Client: The target is an XRE family transcriptional regulator from Enterobacterales, with this sequence: MEPFNFKQFWLGMSKDERDAFAEEAGTTAHYIMTHTQRKTRMPKKRFIDQLFKACKKRKPNLTKQELVLFFY

The starting nanobody, numbered sequentially along its chain, is: QVQLVETGGGLVQAGGSLRLSCAASGSISSLDDVGWFRQAPGKEREFVATIYLIDGGTYYADSVKGRFTISRDNGKNMVYLQMHSLKPEDTAIYYCAADDGGGLLDPGLIDYWGQGTQVTVSS

The two are predicted to dock like this:
Amino acid sequence: MEPFNFKQFWLGMSKDERDAFAEEAGTTAHYIMTHTQRKTRMPKKRFIDQLFKACKKRKPNLTKQELVLFFY
Amino acid sequence: QVQLVETGGGLVQAGGSLRLSCAASGSISSLDDVGWFRQAPGKEREFVATIYLIDGGTYYADSVKGRFTISRDNGKNMVYLQMHSLKPEDTAIYYCAADDGGGLLDPGLIDYWGQGTQVTVSS
Repeated sequence: MEPFNFKQFWLGMSKDERDAFAEEAGTTAHYIMTHTQRKTRMPKKRFIDQLFKACKKRKPNLTKQELVLFFY
Repeated sequence: QVQLVETGGGLVQAGGSLRLSCAASGSISSLDDVGWFRQAPGKEREFVATIYLIDGGTYYADSVKGRFTISRDNGKNMVYLQMHSLKPEDTAIYYCAADDGGGLLDPGLIDYWGQGTQVTVSS
């Protein structure tokens, strides 16, 4: 199973798309840019759940396992 | 574990100013952001402002932009919310909130809370 490339997915969005995505995930674009896409920390389960919900809206075939593998 | 203690709440007239302080202690080196939420009677807790500890950047709810300023001291143990041009609608319990996991806008994702300090703005 290939990890989902969250970094490429995130960096490929426009500013407005990134702002909307971050809001849907309960966070800010600044936090995702400085921490999440850079994997500076392992996200907690609750935050991973919110990231997945936002990702799933844009990538309907994405599984949660594929997203989790990005951080490992 | 992280402990957060708020001070500086009180009664102030509309148009007035107030400064809230949050003292953080414990395992604070792991925190990504420290900020403020508030809860008015009968309402849910809502985001107010935060400061990112990695770079000192700030983020504000639209309802407080231009009126509130969040800052921290050089020791990184104190975070302040300077409130100006206060309105009766700002009346709430203000909670210091800290996060090490990314959900800084959603109260359900916040890791650490203070006890709260009451701010009452009279007309």

Consultant: Every effect here is computed from the binding interface of a predicted structure, so neither structures nor outcomes are measured.

Client: What does Y52L do in the binder's CDR2?

Consultant: Predicted affinity is far lower. Y52 hydrogen-bonds to target T28 and rests against target H30 and Y31. Leucine lacks both the hydroxyl and the ring, which this sequence may depend on, but the design has no reliable pose to confirm that.

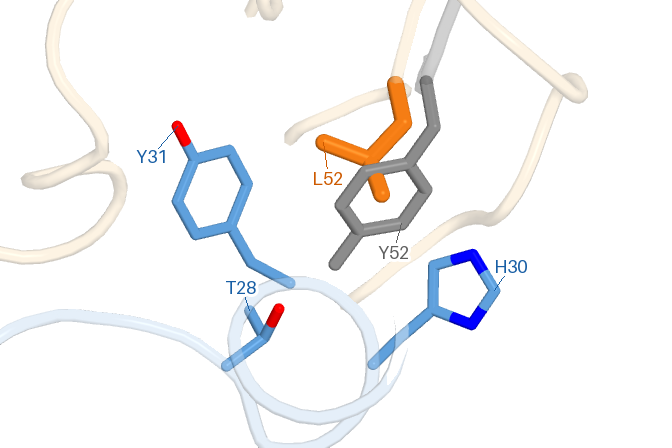
Y52L near target T28, H30 and Y31, with the old side chain gray, the new one orange and target residues blue. Throughout, dashed lines are the polar contacts of just the one model drawn; a bond that most other predictions lack is treated as absent in the text.

Client: And G102I, in CDR3?

Consultant: It is predicted to be severely damaging. The G102 backbone hydrogen-bonds to target T27 and Y31. The new binding geometry is uncertain, but such a close approach probably leaves little room for a branched side chain.

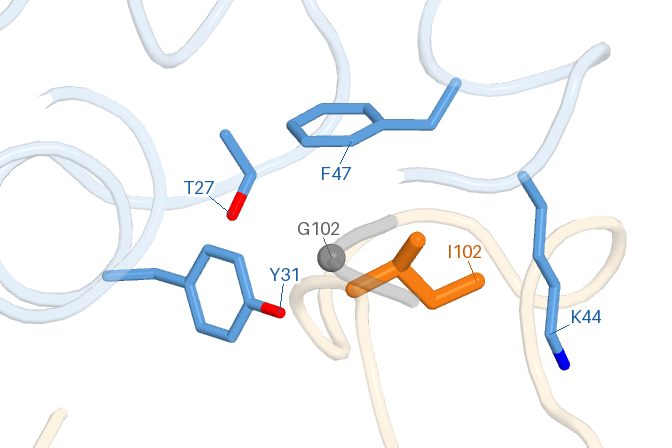
G102I with target T27, Y31, K44 and F47.

Client: What about Y52L/L104E?

Consultant: That design is expected to be a much weaker binder. It gives up the tyrosine again and puts a charge in place of CDR3's L104, which only grazes target G26 and T27. Its pose is unresolved, and the pair says little about glutamate alone.

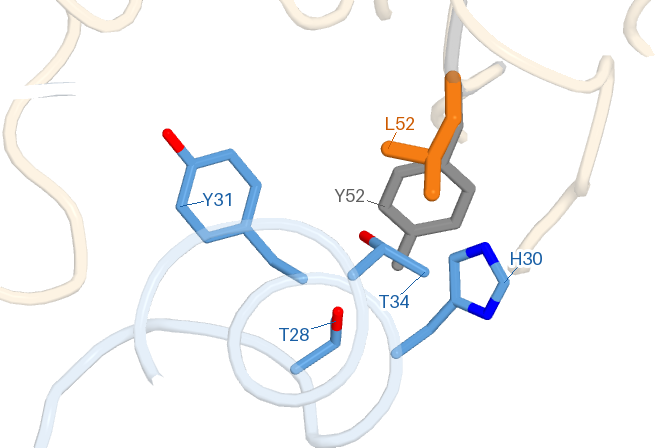
Y52L laid onto the parent's pose, with target T28, H30, Y31 and T34.

Client: How does Y52A/I54V fare?

Consultant: It is computed to be highly unfavorable. In the parent sequence, these CDR2 residues cover target H30, Y31 and H35. Shortening both presumably removes packing against that helical surface, though the new contacts cannot be assigned.

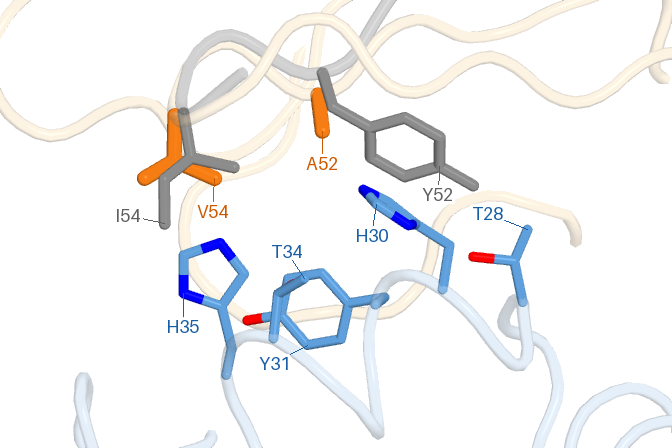
Y52A/I54V beside target T28, H30, Y31, T34 and H35.

Client: What happens with D32I/I54E?

Consultant: Predicted affinity is lower. D32, in CDR1, forms a salt bridge with target R41 and a hydrogen bond to target Y31, and isoleucine's side chain can make neither. I54E adds charge where a nonpolar residue meets target H35. Either could be responsible, and no dependable pose emerges.

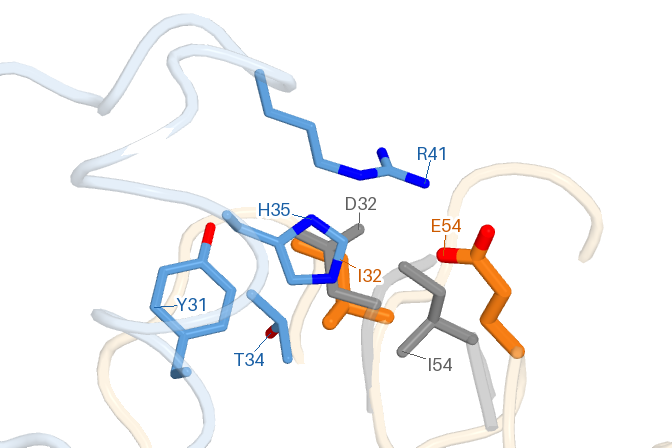
D32I/I54E with target Y31, T34, H35 and R41.

Client: And L105S in CDR3?

Consultant: This is predicted to be strongly deleterious. L105 lies along the target's G26, T27 and T28 loop, with a backbone-to-backbone hydrogen bond to G26. Serine's placement is uncertain, but it is probably too small and polar to replace that packing.

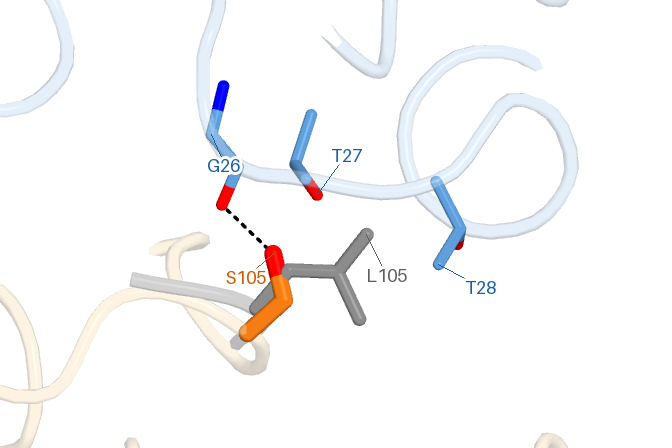
L105S beside target G26, T27 and T28.

Client: What does L104E do alone?

Consultant: Predicted affinity is higher, and this becomes the parent sequence. Where leucine only skims the target loop, glutamate hydrogen-bonds to T27 and T28, including the T28 backbone, and packs against T27 and Y31. Its own backbone also bonds to that of target G26. A carboxylate seems to suit this loop's hydroxyl and amide groups. Elsewhere, binder G102 and L109 gain backbone hydrogen bonds to target K44, while binder D100 loses its salt bridge there.

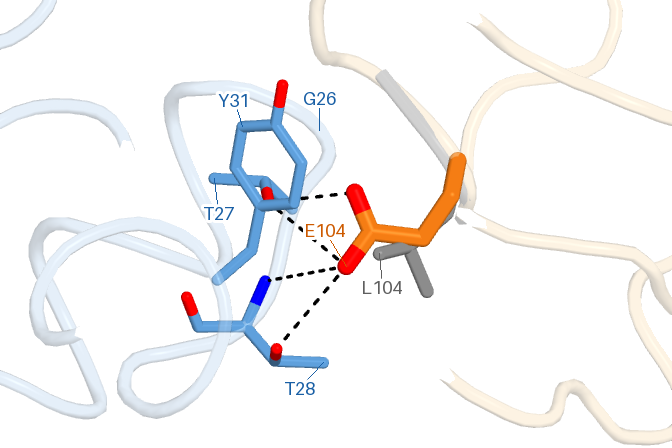
L104E with target G26, T27, T28 and Y31.

Client: How about D106N on that parent?

Consultant: A much weaker binder is expected. D106, in CDR3, hardly touches target G26, and the asparagine design cannot be placed reliably. The substitution removes a negative charge, but the contacts don't explain so large an effect.

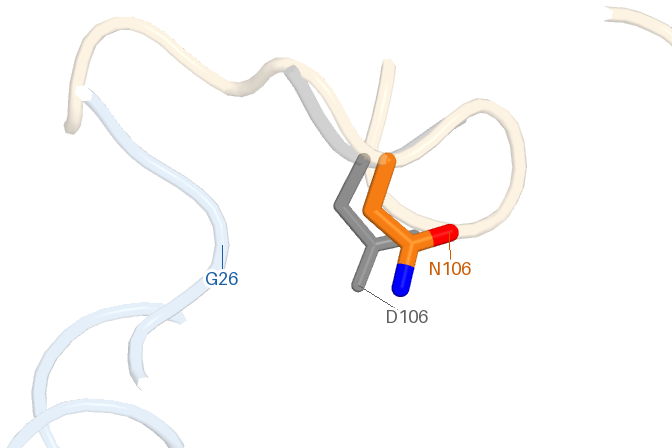
D106N near target G26.

Client: What comes of S29F/D33F in CDR1?

Consultant: It is predicted to be highly beneficial, and both substitutions join the parent sequence. S29 only brushes target R41, as D33 does target Y31, and neither phenylalanine makes a steady target contact. Elsewhere, binder I54 reaches target T34, and binder D100 regains its salt bridge with target K44 and adds a backbone hydrogen bond to target R41, while CDR3 backbone bonds to K44 disappear. The benefit may be indirect, through the shape of the binder's loops, and neither substitution can be credited alone.

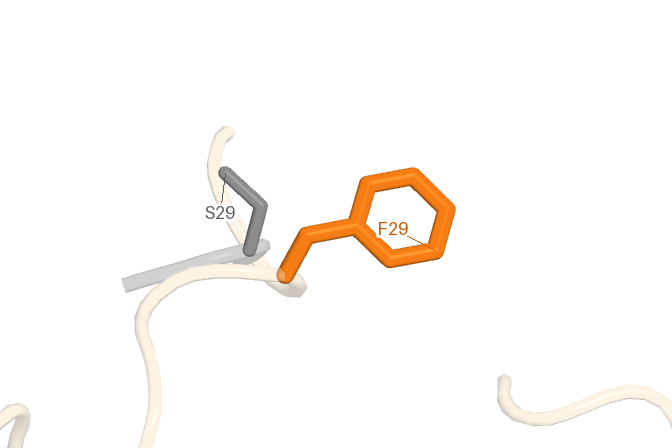
S29F, with no target residue close enough to be drawn.

Client: What does Y52L do in this background?

Consultant: Here it is predicted to be neutral, so the parent sequence keeps tyrosine. Leucine loses the hydrogen bond to target T28, but keeps contact with H30 and Y31 and extends to T34 and H35. The new packing may offset the loss. With binder E104 now also bonding to T28, the tyrosine may matter less than in the starting sequence.

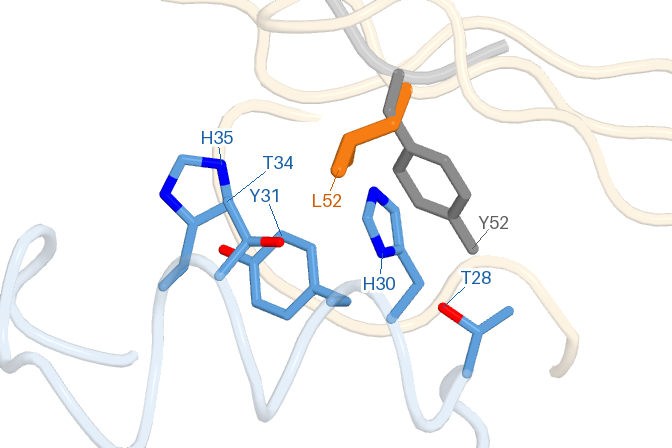
Y52L among target T28, H30, Y31, T34 and H35.

Client: And S30Q/D55T?

Consultant: Predicted affinity is much lower. Binder S30 makes a backbone hydrogen bond to target R41, whereas glutamine finds no lasting contact. In CDR2, T55 keeps aspartate's hydrogen bond to target H30 and adds packing, but neighboring I54 loses target T34 and H35. The cost could come from either loop.

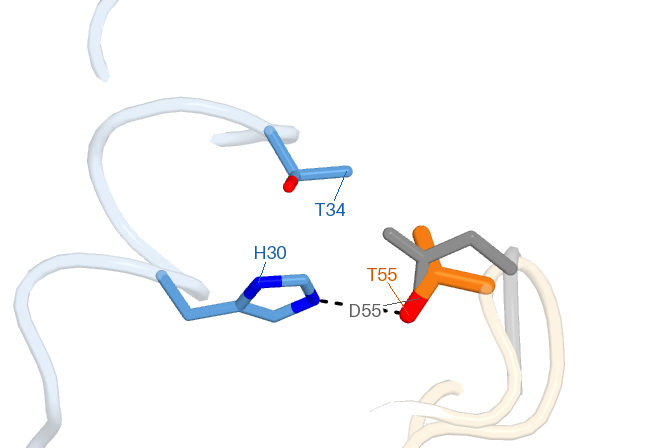
D55T beside target H30 and T34.

Client: What about L105R/P107E in CDR3?

Consultant: The pair is computed to be very unfavorable. R105 keeps the backbone bond to target G26 and gains a salt bridge with target E23, while E107, like the proline, has no stable target contact. However, binder E104 loses its bond to the target T28 backbone, and packing on target T34 and H35 thins. Perhaps removing proline loosens CDR3, or arginine fits less well than leucine.

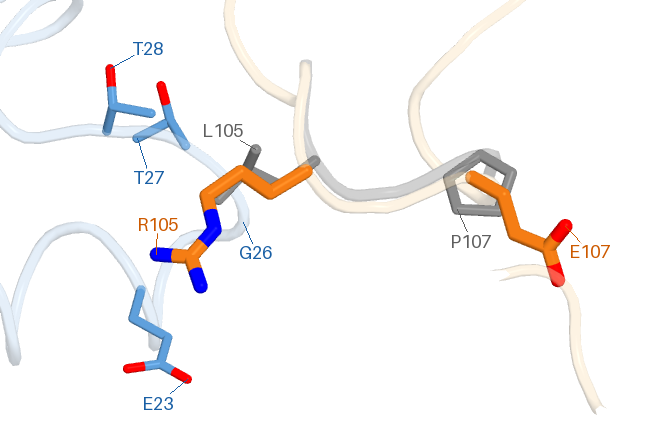
L105R/P107E with target E23, G26, T27 and T28.

Client: Further along CDR3, how does L109R/D111L do?

Consultant: It is predicted to be very damaging. L109 rests on target R46 and Q50, and D111 forms salt bridges with target K44 and R46. Their replacements scarcely touch the target. Adding a positive charge while removing a negative one is likely a poor match for this basic patch.

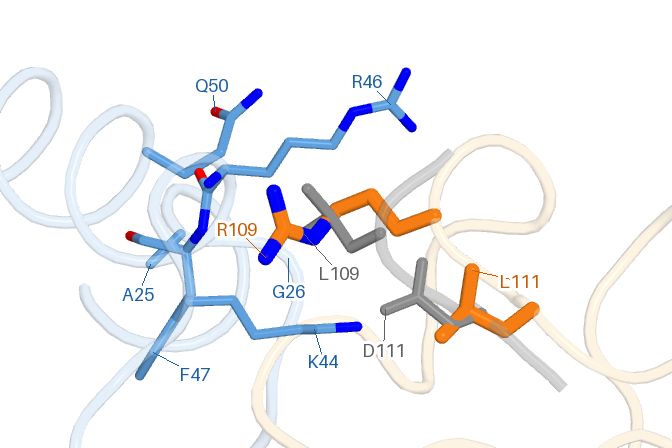
L109R/D111L with target A25, G26, K44, R46, F47 and Q50.

Client: What is the result for S30N/Y52L/D106N?

Consultant: The combination is predicted to be advantageous and becomes the parent sequence. Binder N30 loses the backbone bond to target R41, but L52 spreads across target H30, Y31, T34 and H35, and N106 settles against target G26. Binder D55, L105 and L109 also gain packing on target H30, E23 and F47, respectively. This broader fit may explain the gain, though no single substitution can claim it. Y52L and D106N are each computed to be very unfavorable in an earlier background, so context matters.

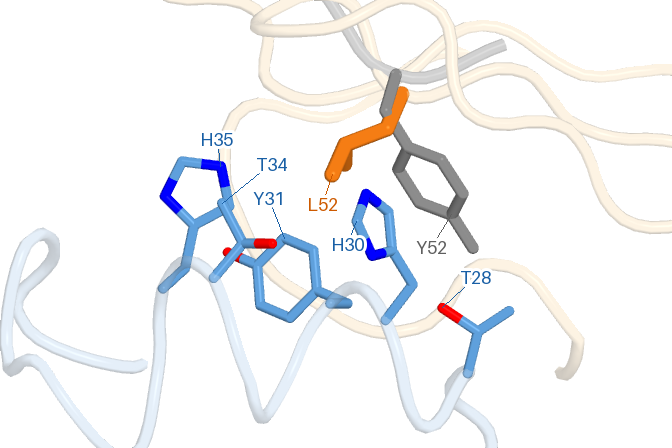
Y52L with target T28, H30, Y31, T34 and H35.

Client: And L52Y/D100E from there?

Consultant: This is expected to be a weaker binder. Tyrosine recovers its hydrogen bond to target T28 but gives up T34 and H35. In CDR3, E100 makes a backbone hydrogen bond to target R41 but lacks aspartate's salt bridge with target K44, despite having the same charge. Either loss could contribute.

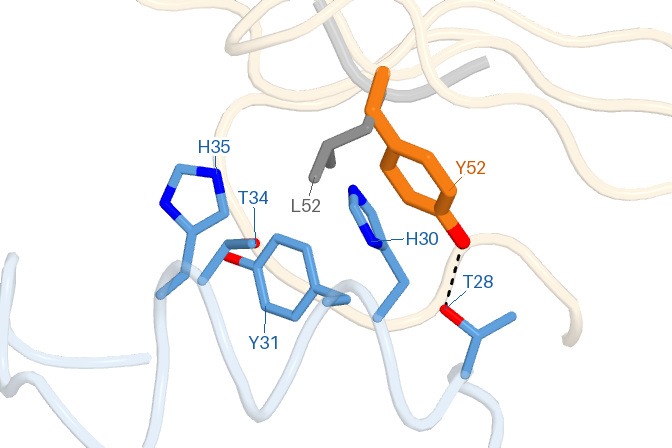
L52Y beside target T28, H30, Y31, T34 and H35.

Client: What does D32W/G108Y do?

Consultant: It is predicted to be deleterious. W32 covers target H30, Y31, T34 and H35 but forfeits aspartate's bonds to Y31 and R41. Binder L52 also loses target Y31, T34 and H35, which suggests that the two side chains compete for one surface. Y108, in CDR3, keeps the backbone bond to target R46 and adds packing on R46 and Q50, without rescuing the pair.

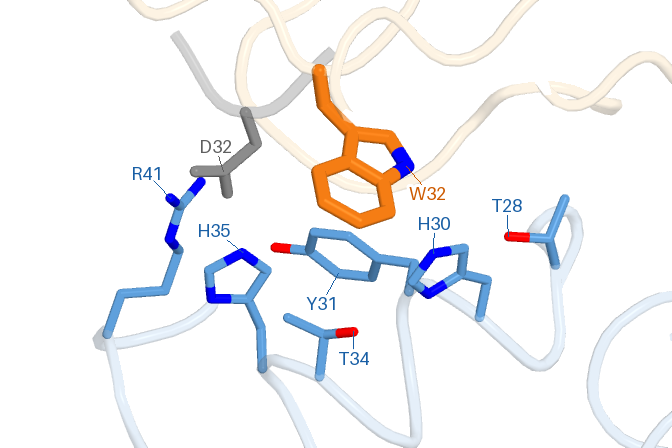
D32W with target T28, H30, Y31, T34, H35 and R41.

Client: How about N30D/L105Y?

Consultant: Predicted affinity is far lower. Binder position 30 only grazes target R41 either way. Y105 holds on to the target's G26 to T28 loop but loses E23, while binder L52 loses target T34 and H35, and binder D32 also loses H35. The larger ring may shift how the binder sits, though the added charge could also matter.

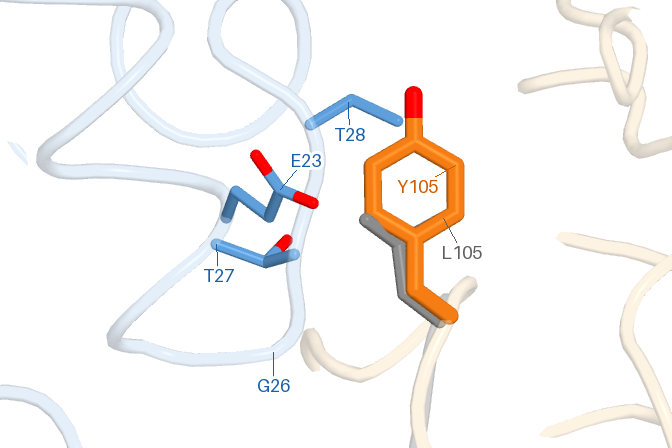
L105Y beside target E23, G26, T27 and T28.

Client: And D32N/G101I/L109I?

Consultant: That is computed to be strongly unfavorable. D32N removes the charge that pairs with target R41, G101I adds bulk to CDR3 near target Y31, and L109I reshapes the side chain lying on target R46, F47 and Q50. No trustworthy pose results, and the effects cannot be separated.

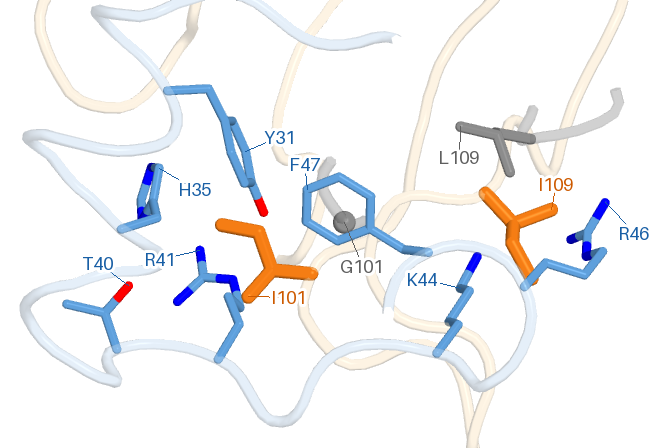
G101I/L109I laid onto the parent's pose, with target Y31, H35, T40, R41, K44, R46 and F47.

Client: What about G102L?

Consultant: The design is expected to be a far weaker binder. In the parent sequence, the G102 backbone hydrogen-bonds to target Y31. Leucine, like isoleucine earlier, leaves the pose undetermined, which suggests that this position needs glycine's small size or backbone freedom.

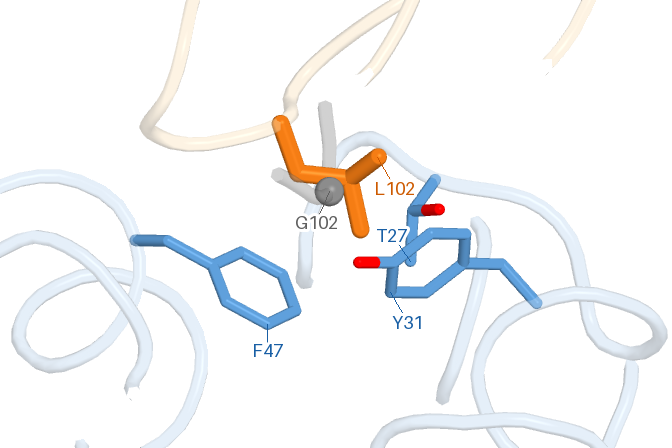
G102L near target T27, Y31 and F47.

Client: Which design is best overall?

Consultant: The one carrying S29F/S30N/D33F/Y52L/L104E/D106N. Its predicted affinity is far higher than the starting nanobody's, and its interface is modelled with confidence. Its sequence is: QVQLVETGGGLVQAGGSLRLSCAASGSIFNLDFVGWFRQAPGKEREFVATILLIDGGTYYADSVKGRFTISRDNGKNMVYLQMHSLKPEDTAIYYCAADDGGGELNPGLIDYWGQGTQVTVSS

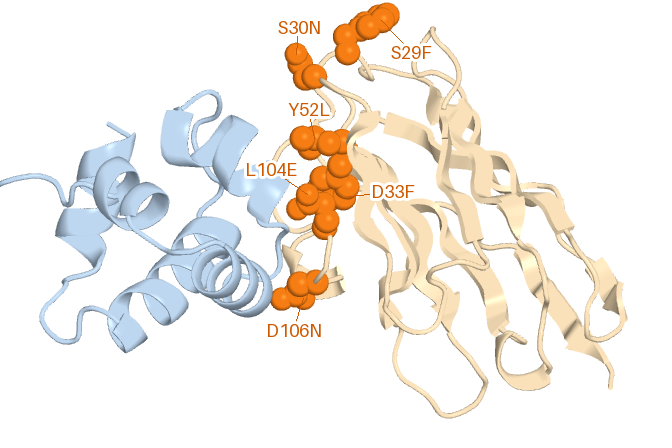
The whole final complex, with the target pale blue, the binder pale orange and side chains that differ from the start as orange spheres.

Client: So what does this target want from a binder?

Consultant: The predictions favor acidic side chains facing the target's basic residues: binder D32 against R41, D99 and D100 against K44, and D111 against K44 and R46. Along the target's G26 to T28 loop, they favor glutamate at binder position 104 for hydrogen bonding and leucine at 105 for packing.

On the target's helices, they favor medium-sized nonpolar side chains, with binder L52 and I54 covering the surface from H30 to H35, and binder L109 on R46, F47 and Q50. Binder D55 adds a hydrogen bond to target H30. Leucine at 52 is tolerated only in designs that already carry E104 and the F29/F33 pair, which appears to help without steady target contact.

The predictions argue against bulk at binder position 102 and serine at 105. They also disfavor designs that put arginine or tyrosine at 105 or remove the charge at 32 or 111, though that evidence comes from combined substitutions.